The binder, a nanobody, covers a patch made of a helix, the loop that follows it, and neighboring strands and loops on an ASCH domain-containing protein from Candidatus Kentron sp. LFY. All structures and effects here are computed, and none comes from an experiment.

Target sequence: MRRISCHKTIDQVEIGTKTVTRRNGWKHARPGDLLLIVDKIRTRERVRGLAIVRVVKVTREPLLAITDEEVAREGFAGKSTEWFITMFTRDFVCTRDDMVTRVEWRYLWRSGKRKYEAKRVARRIGQFFEASTLQSMA

Starting binder: QVQLVESGGGLVQAGDSLRLSCAASGRTISGFGMGWFRQAPGKERERVASISPDGDDTDYADSVKGRFTISRDNAKRTLYLQMNTLKPEDTAVYYCAARWGNSSFYWGQGTQVTVSS

In silico complex, binder last:
Amino acid sequence: MRRISCHKTIDQVEIGTKTVTRRNGWKHARPGDLLLIVDKIRTRERVRGLAIVRVVKVTREPLLAITDEEVAREGFAGKSTEWFITMFTRDFVCTRDDMVTRVEWRYLWRSGKRKYEAKRVARRIGQFFEASTLQSMA
Amino acid sequence: QVQLVESGGGLVQAGDSLRLSCAASGRTISGFGMGWFRQAPGKERERVASISPDGDDTDYADSVKGRFTISRDNAKRTLYLQMNTLKPEDTAVYYCAARWGNSSFYWGQGTQVTVSS
């Protein structure tokens, strides 16, 4: 199961209000993909598993095309598009004119406030959704 | 105002590991997003990995995901790229890059990585 970090939007993942993420990479993400949302990737000991999501849409679009509604769906309700673009270009070392991958998902499982180890979530919970994916593809 | 110097490149065989370092001077890097780029002969420079100023958000090109790990040590003013399971397709000059807000990119001079079969 592929992992994706949402460190700045942990709360929004926990309550399920974050439904999109933009990345420079992830060009090979496809609808039907199963993702594990994690809190950090730099933790030496453990990485918290926040949610399991299924990708429902993947598009390439200009970073500058982001709207206020989309900023809220990114988990930054109340922030401006200019704030988002500035944060994004700094964090991902890119320019305002870049094309980005927009990944949209639906939630299958969420940890809530409990702290679950990502490896355990992937093994114990993720396997049920991986089996469902194979049956849907058949 | 920041100068970047890469090191750790070299000639290795497929399957080997290398660790690249990027030393920064002139100012602290704690406010900078940082990344690794690479350019193979006859190809455009491509983004390999990026890391946010505090180190908590990373992103990778699909071709390196699972094999490469970006990290930073802001106290040492150093950016790292751990490259495992190297392939001939990873052969390139690797560049360190940094950005603060809407600034221009700061670039290192590059370090050559050559992976033979």

Residues are numbered sequentially along each chain, without an antibody numbering scheme. At the start, the binder's CDR2 lies against target His7 and Arg90 to Phe92, while framework Phe37 and CDR3 Phe105 rest on target Val93. Each mutant is made from and compared with the template, meaning the best design so far.

The first mutant changes Gly31 to Asn in CDR1, and Ile51 to Val and Asp56 to Met in CDR2. With these included, the binder is predicted to outbind the starting design by a wide margin. Asp56 hydrogen bonds to target His7 and packs against it. Met56 gives up the bond but lies against both His7 and Lys40, whose ring and long hydrocarbon stem may suit a flexible nonpolar side chain. Positions 31 and 51 only graze the target, before and after. No single change can be credited, and all three enter the template.

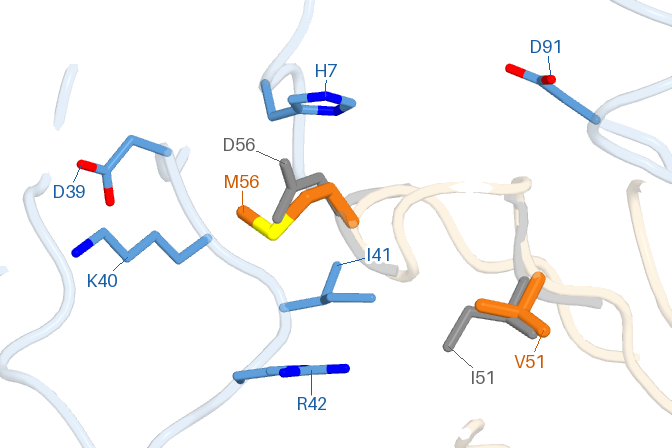
Asp56 to Met and Ile51 to Val near target His7, Lys40, Arg42 and Asp91, with old side chains gray, new ones orange and target residues blue. The close-ups each come from a single predicted structure, whose polar contacts are dashed; the text goes by what most predictions agree on, which may be fewer bonds.

Next is Asn102 to Tyr in CDR3. Predicted affinity for the target: much worse. Asn102 sits lightly by target Glu82 and Thr86, whereas Tyr102 packs on Thr86 and hydrogen bonds to Arg96. The pose shifts, however, and binder Arg47 loses its hydrogen bonds to the backbone of target Phe92 and Val93. The ring seems to make its local gains at the expense of the wider fit, and Asn102 stays.

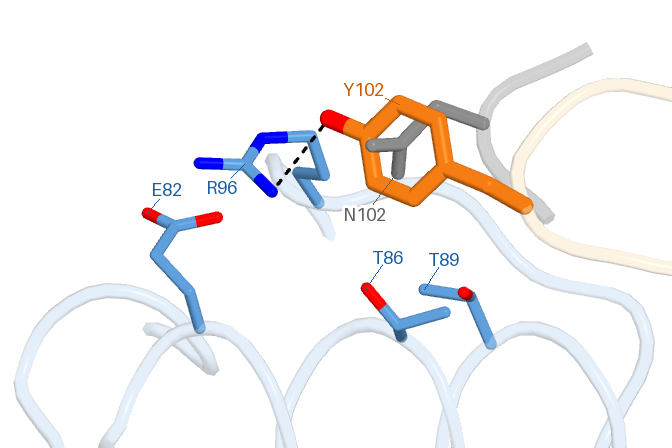
Asn102 to Tyr beside target Glu82, Thr86, Thr89 and Arg96.

For this binder, Trp100 to Pro in CDR3 is predicted to help binding greatly. Neither side chain does more than brush target Arg90. Elsewhere, binder Asn31 gains a backbone hydrogen bond to Arg90, while binder Arg47 loses contacts with target Cys94 and Asp98. Shedding a bulky, little-used ring may let the loops settle against the helix, though the contacts do not establish this. Pro100 joins the template.

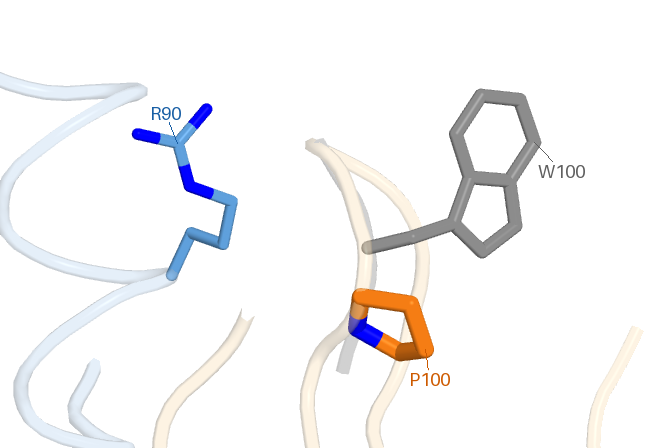
Trp100 to Pro next to target Arg90.

Taken on its own, Thr28 to Asp in CDR1 appears binding-neutral in the model. Neither residue makes lasting contact with the target, so the added charge has no evident partner. The template keeps Thr28 at this step.

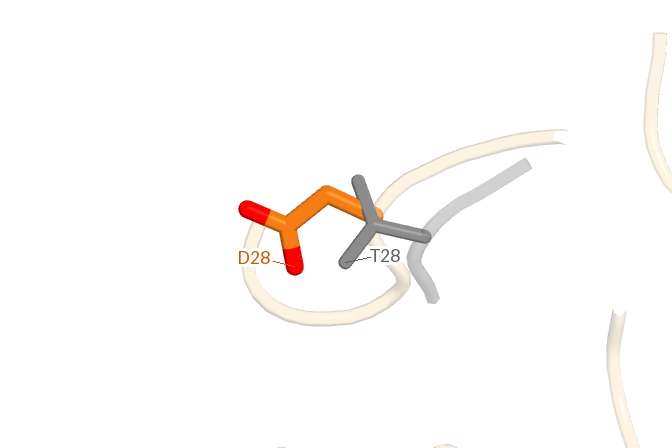
Thr28 to Asp, with no target residue close enough to draw.

Swapping Ser52 to Trp in CDR2 and Pro100 to Arg in CDR3 is expected to leave a far weaker binder. The mutant has no reliable docked position, so its contacts cannot be read. Ser52 sits just off target Asp91 and Phe92, where tryptophan may not fit, and Arg100 would bring positive charge near target Arg90. Either could be responsible, and neither is kept.

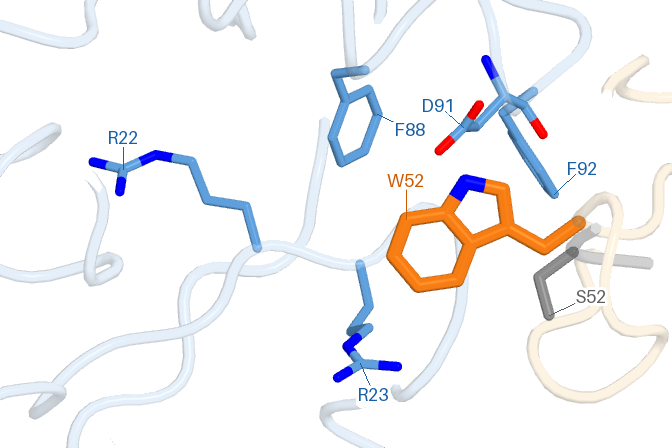
Ser52 to Trp near target Arg23, Phe88, Asp91 and Phe92.

With Met34 to Arg in CDR1, plus Gly101 to Ser and Phe105 to Arg in CDR3, the binder is predicted to fall far short of the template. The model cannot place it with confidence. Phe105 normally covers target Val93, Cys94 and Thr95, a largely nonpolar stretch that probably suits arginine poorly. Met34 and Gly101 have only marginal contacts, but position 34 usually faces a nanobody's core, where a charge could disturb folding. The causes cannot be separated, and the template stands.

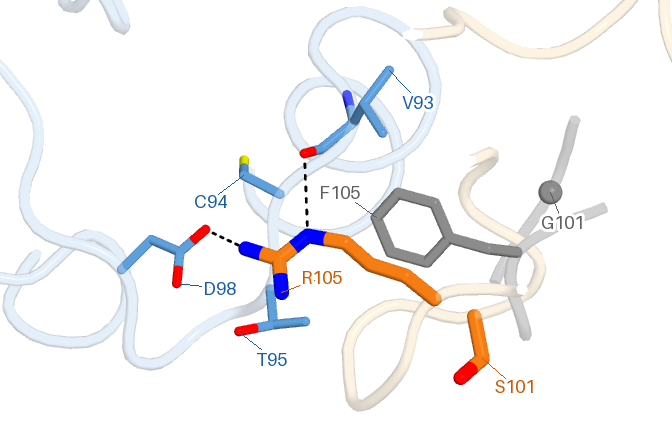
Phe105 to Arg and Gly101 to Ser, with target Val93, Cys94, Thr95 and Asp98.

The next mutant is Met56 to Ser in CDR2. Computed affinity: sharply reduced. In the current template, Met56 packs against target Ser5 and Lys40, while the short serine reaches only His7. Binder Asp54 trades its hydrogen bond with target Ser5 for one with His7, and the bonds from binder Asn31 to target Arg90 and binder Ser50 to target Asn24 disappear. This isolates position 56 and suggests that methionine's reach and nonpolar bulk help seat the binder. Met56 remains.

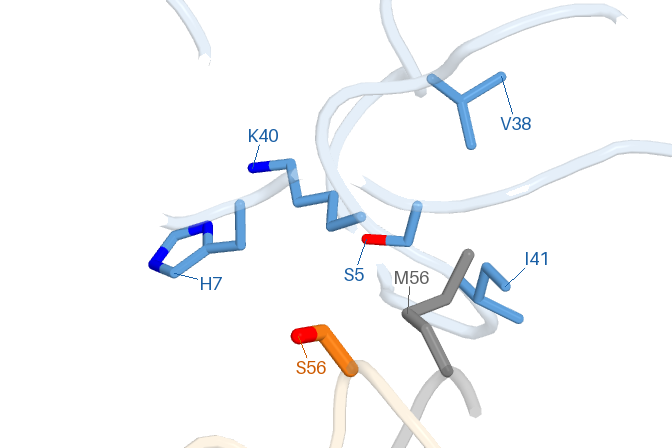
Met56 to Ser among target Ser5, His7, Val38, Lys40 and Ile41.

For this binder, Phe105 to Tyr in CDR3 makes little predicted difference. Tyrosine still packs on target Val93, but no longer on Cys94 or Thr95, and binder Arg47 loses its bond to the Val93 backbone. An aromatic ring on Val93 may be the part that matters most. With no gain from the hydroxyl, Phe105 is retained.

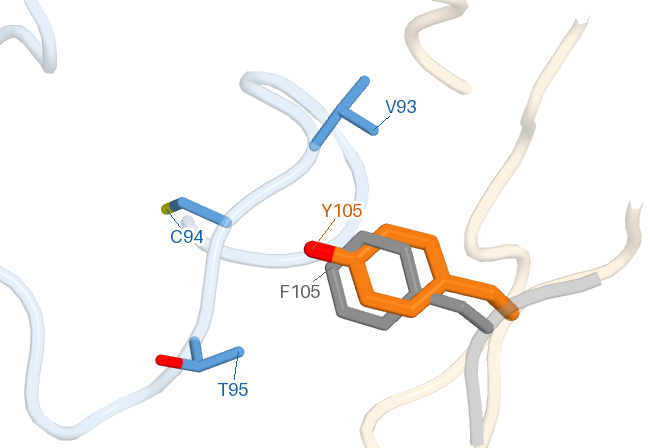
Phe105 to Tyr against target Val93, Cys94 and Thr95.

Taken together, Ser52 to Pro in CDR2, with Pro100 to Glu and Gly101 to Arg in CDR3, appear to leave predicted binding about level. Pro52 packs on target Asp91, which serine only grazes, and Glu100 remains at the fringe of target Arg90. Unlike glycine, Arg101 hydrogen bonds to target Thr86 and packs on Met87 and Arg90, though this puts like charges close together. The pose shifts, and binder residues 31 to 33 lose their hold on Arg90. Gains and losses plausibly cancel, and none of these changes is carried forward.

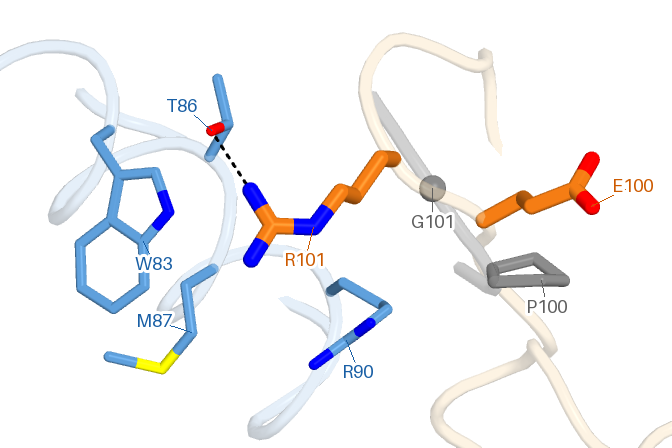
Gly101 to Arg and Pro100 to Glu near target Trp83, Thr86, Met87 and Arg90.

Changing Ser52 to Glu alone is expected to make a much weaker binder. No dependable pose emerges. Glutamate would put a longer, negatively charged side chain beside target Asp91, so repulsion and crowding are both plausible. Since compact proline is tolerated in the previous mutant, this spot seems to prefer something small and uncharged. Ser52 stays.

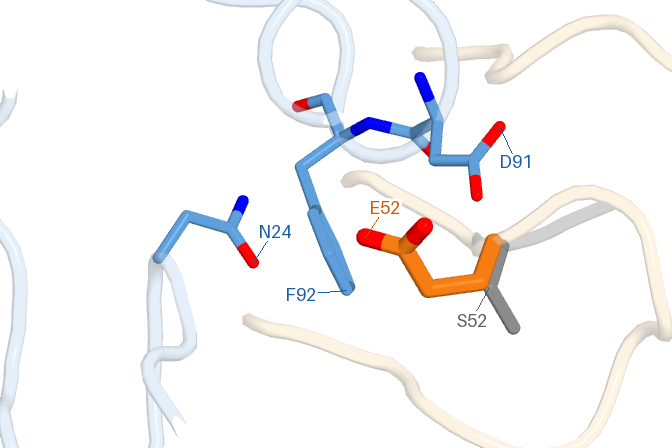
Ser52 to Glu, laid onto the template's pose, near target Asn24, Asp91 and Phe92.

As long as it carries Val51 to Gln and Asp59 to Asn in CDR2 and Phe105 to Gln in CDR3, the binder is predicted to underperform the template badly. Its placement on the target is uncertain. The changes make the barely contacting position 51 polar, remove the charge from a residue lying on target Asn24 and Gly25, and take the ring off target Val93. Any of these might contribute, and all are dropped.

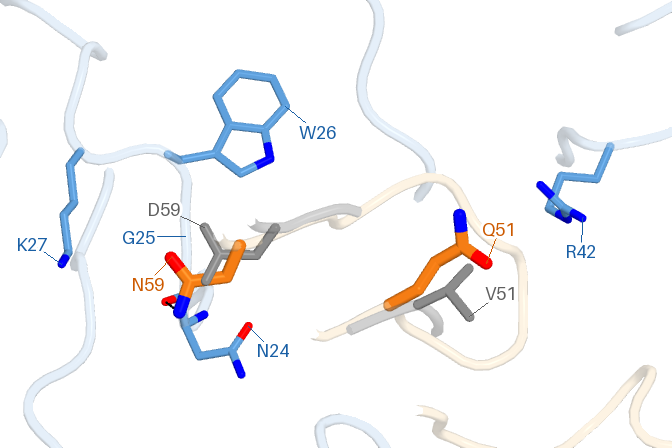
Asp59 to Asn and Val51 to Gln, with target Asn24, Gly25, Trp26, Lys27 and Arg42.

Next come Gly33 to Val in CDR1 and Val51 to Leu in CDR2. Modelled affinity: far lower. The mutant finds no convincing pose. In the template, Gly33 forms a backbone-to-backbone hydrogen bond with target Arg90, a close approach that a branched side chain could obstruct. Val51 hardly reaches target Asp91, but a role for leucine cannot be excluded. The template is unchanged.

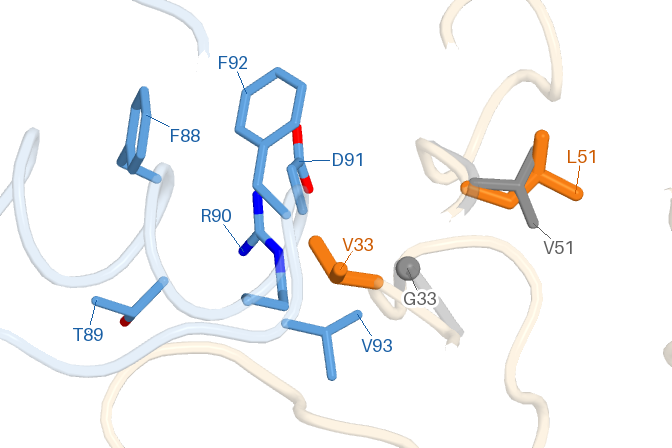
Gly33 to Val and Val51 to Leu, laid onto the template's pose, beside target Phe88 to Val93.

For this binder, Asn31 to Phe and Phe32 to Asp in CDR1, with Phe105 to Arg in CDR3, are predicted to hinder binding severely. The computed complex is too uncertain to show new contacts. In the template, Asn31 makes a backbone hydrogen bond to target Arg90 and Phe32 packs against it. Asp32 could in principle pair with that arginine, but it removes the ring, while Arg105 again displaces the aromatic cover on target Val93. The blame cannot be divided, and none is kept.

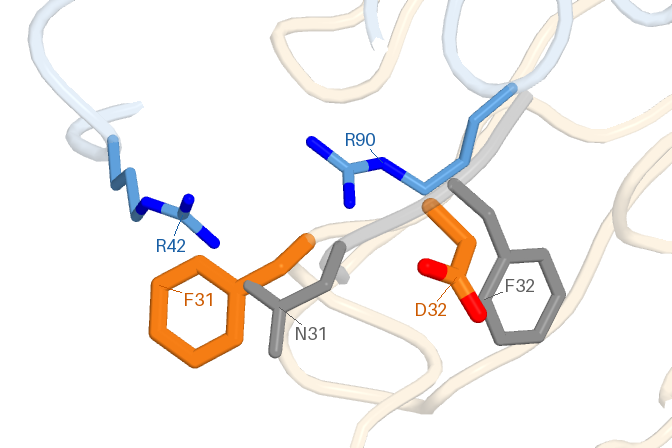
Asn31 to Phe and Phe32 to Asp near target Arg42 and Arg90.

Taken as a pair, Thr28 to Asp in CDR1 and Ala98 to Ile in CDR3 appear to favor binding, with a clear predicted gain. Position 28 still makes no steady contact, and since Asp28 alone is neutral, Ile98 is the likelier source. Ala98 skims target Val93, whereas Ile98 has no lasting target contact, and binder Ser50 now packs on Val93. The effect may be indirect, through packing within the binder. Both changes enter the template.

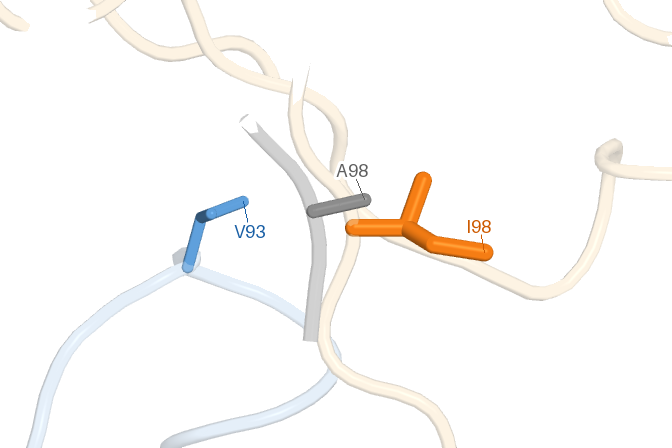
Ala98 to Ile near target Val93.

Swapping Arg99 to Met in CDR3 is expected to weaken binding greatly. The mutant has no trustworthy pose. Arg99 packs on target Thr89 in the template and hydrogen bonds to the backbone of target Cys94 in the starting design. Methionine offers a long chain without the charged, hydrogen-bonding tip, which suggests that packing alone is insufficient here. Arg99 is retained.

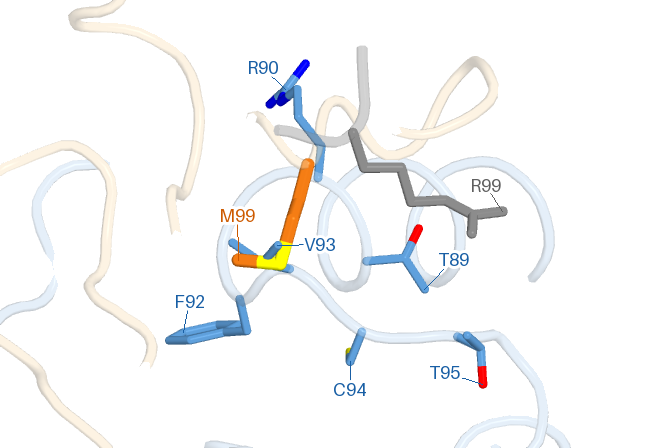
Arg99 to Met, laid onto the template's pose, near target Thr89, Arg90 and Phe92 to Thr95.

With Pro53 to Tyr in CDR2 and Arg99 to Trp in CDR3, the binder is predicted to trail the template by a long way. Again the docking is unresolved. Large rings replace the residues that pack on target Asp91 and Thr89, respectively. Losing arginine may be enough, as the methionine mutant suggests, so the effect of Tyr53 is unknown. Neither change is adopted.

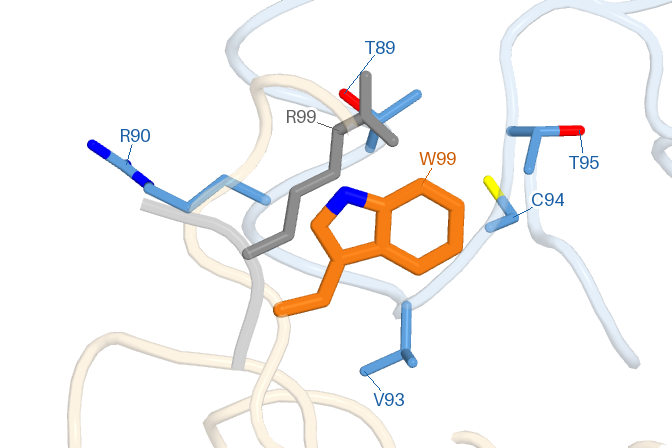
Arg99 to Trp near target Thr89, Arg90, Val93, Cys94 and Thr95.

The best design overall carries Asp28, Asn31, Val51, Met56, Ile98 and Pro100. It is predicted to bind far better than the start, with a confidently modelled interface.

Final binder: QVQLVESGGGLVQAGDSLRLSCAASGRDISNFGMGWFRQAPGKERERVASVSPDGMDTDYADSVKGRFTISRDNAKRTLYLQMNTLKPEDTAVYYCAIRPGNSSFYWGQGTQVTVSS

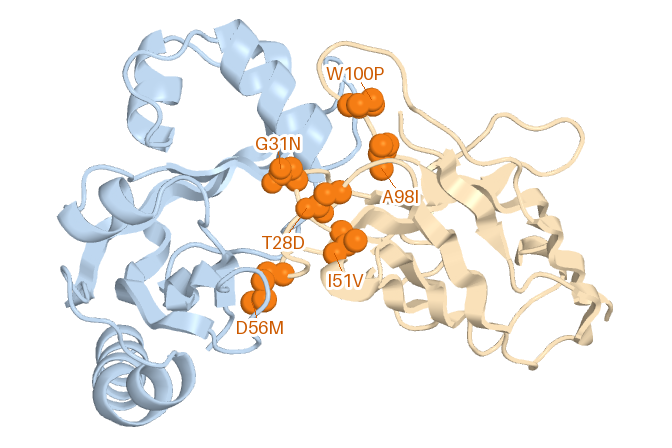
The final complex, with the target pale blue, the binder pale orange and side chains that differ from the start as orange spheres.

The predictions favor a binder that fits closely along target Thr86 to Thr95. Binder Phe32 and Gly33 hold target Arg90, Pro53 rests on Asp91, and Arg47 bonds to the backbone of Phe92 and Val93. Binder Phe37, Ser50 and an aromatic residue at 105 cover target Val93. Alongside, binder Asp57 forms a salt bridge with target Arg23, and Asp54 hydrogen bonds to target Ser5.

Single changes give the firmest guidance. They favor a long nonpolar side chain at binder position 56 against target Ser5 and Lys40, arginine at 99, proline over tryptophan at 100, and asparagine over tyrosine at 102. Combined changes more tentatively favor isoleucine at 98 and small residues at 33 and 52. The predictions argue against an acid at 52 beside target Asp91, probably against polar replacements for the ring at 105, and against local contacts bought by disturbing the rest of the interface.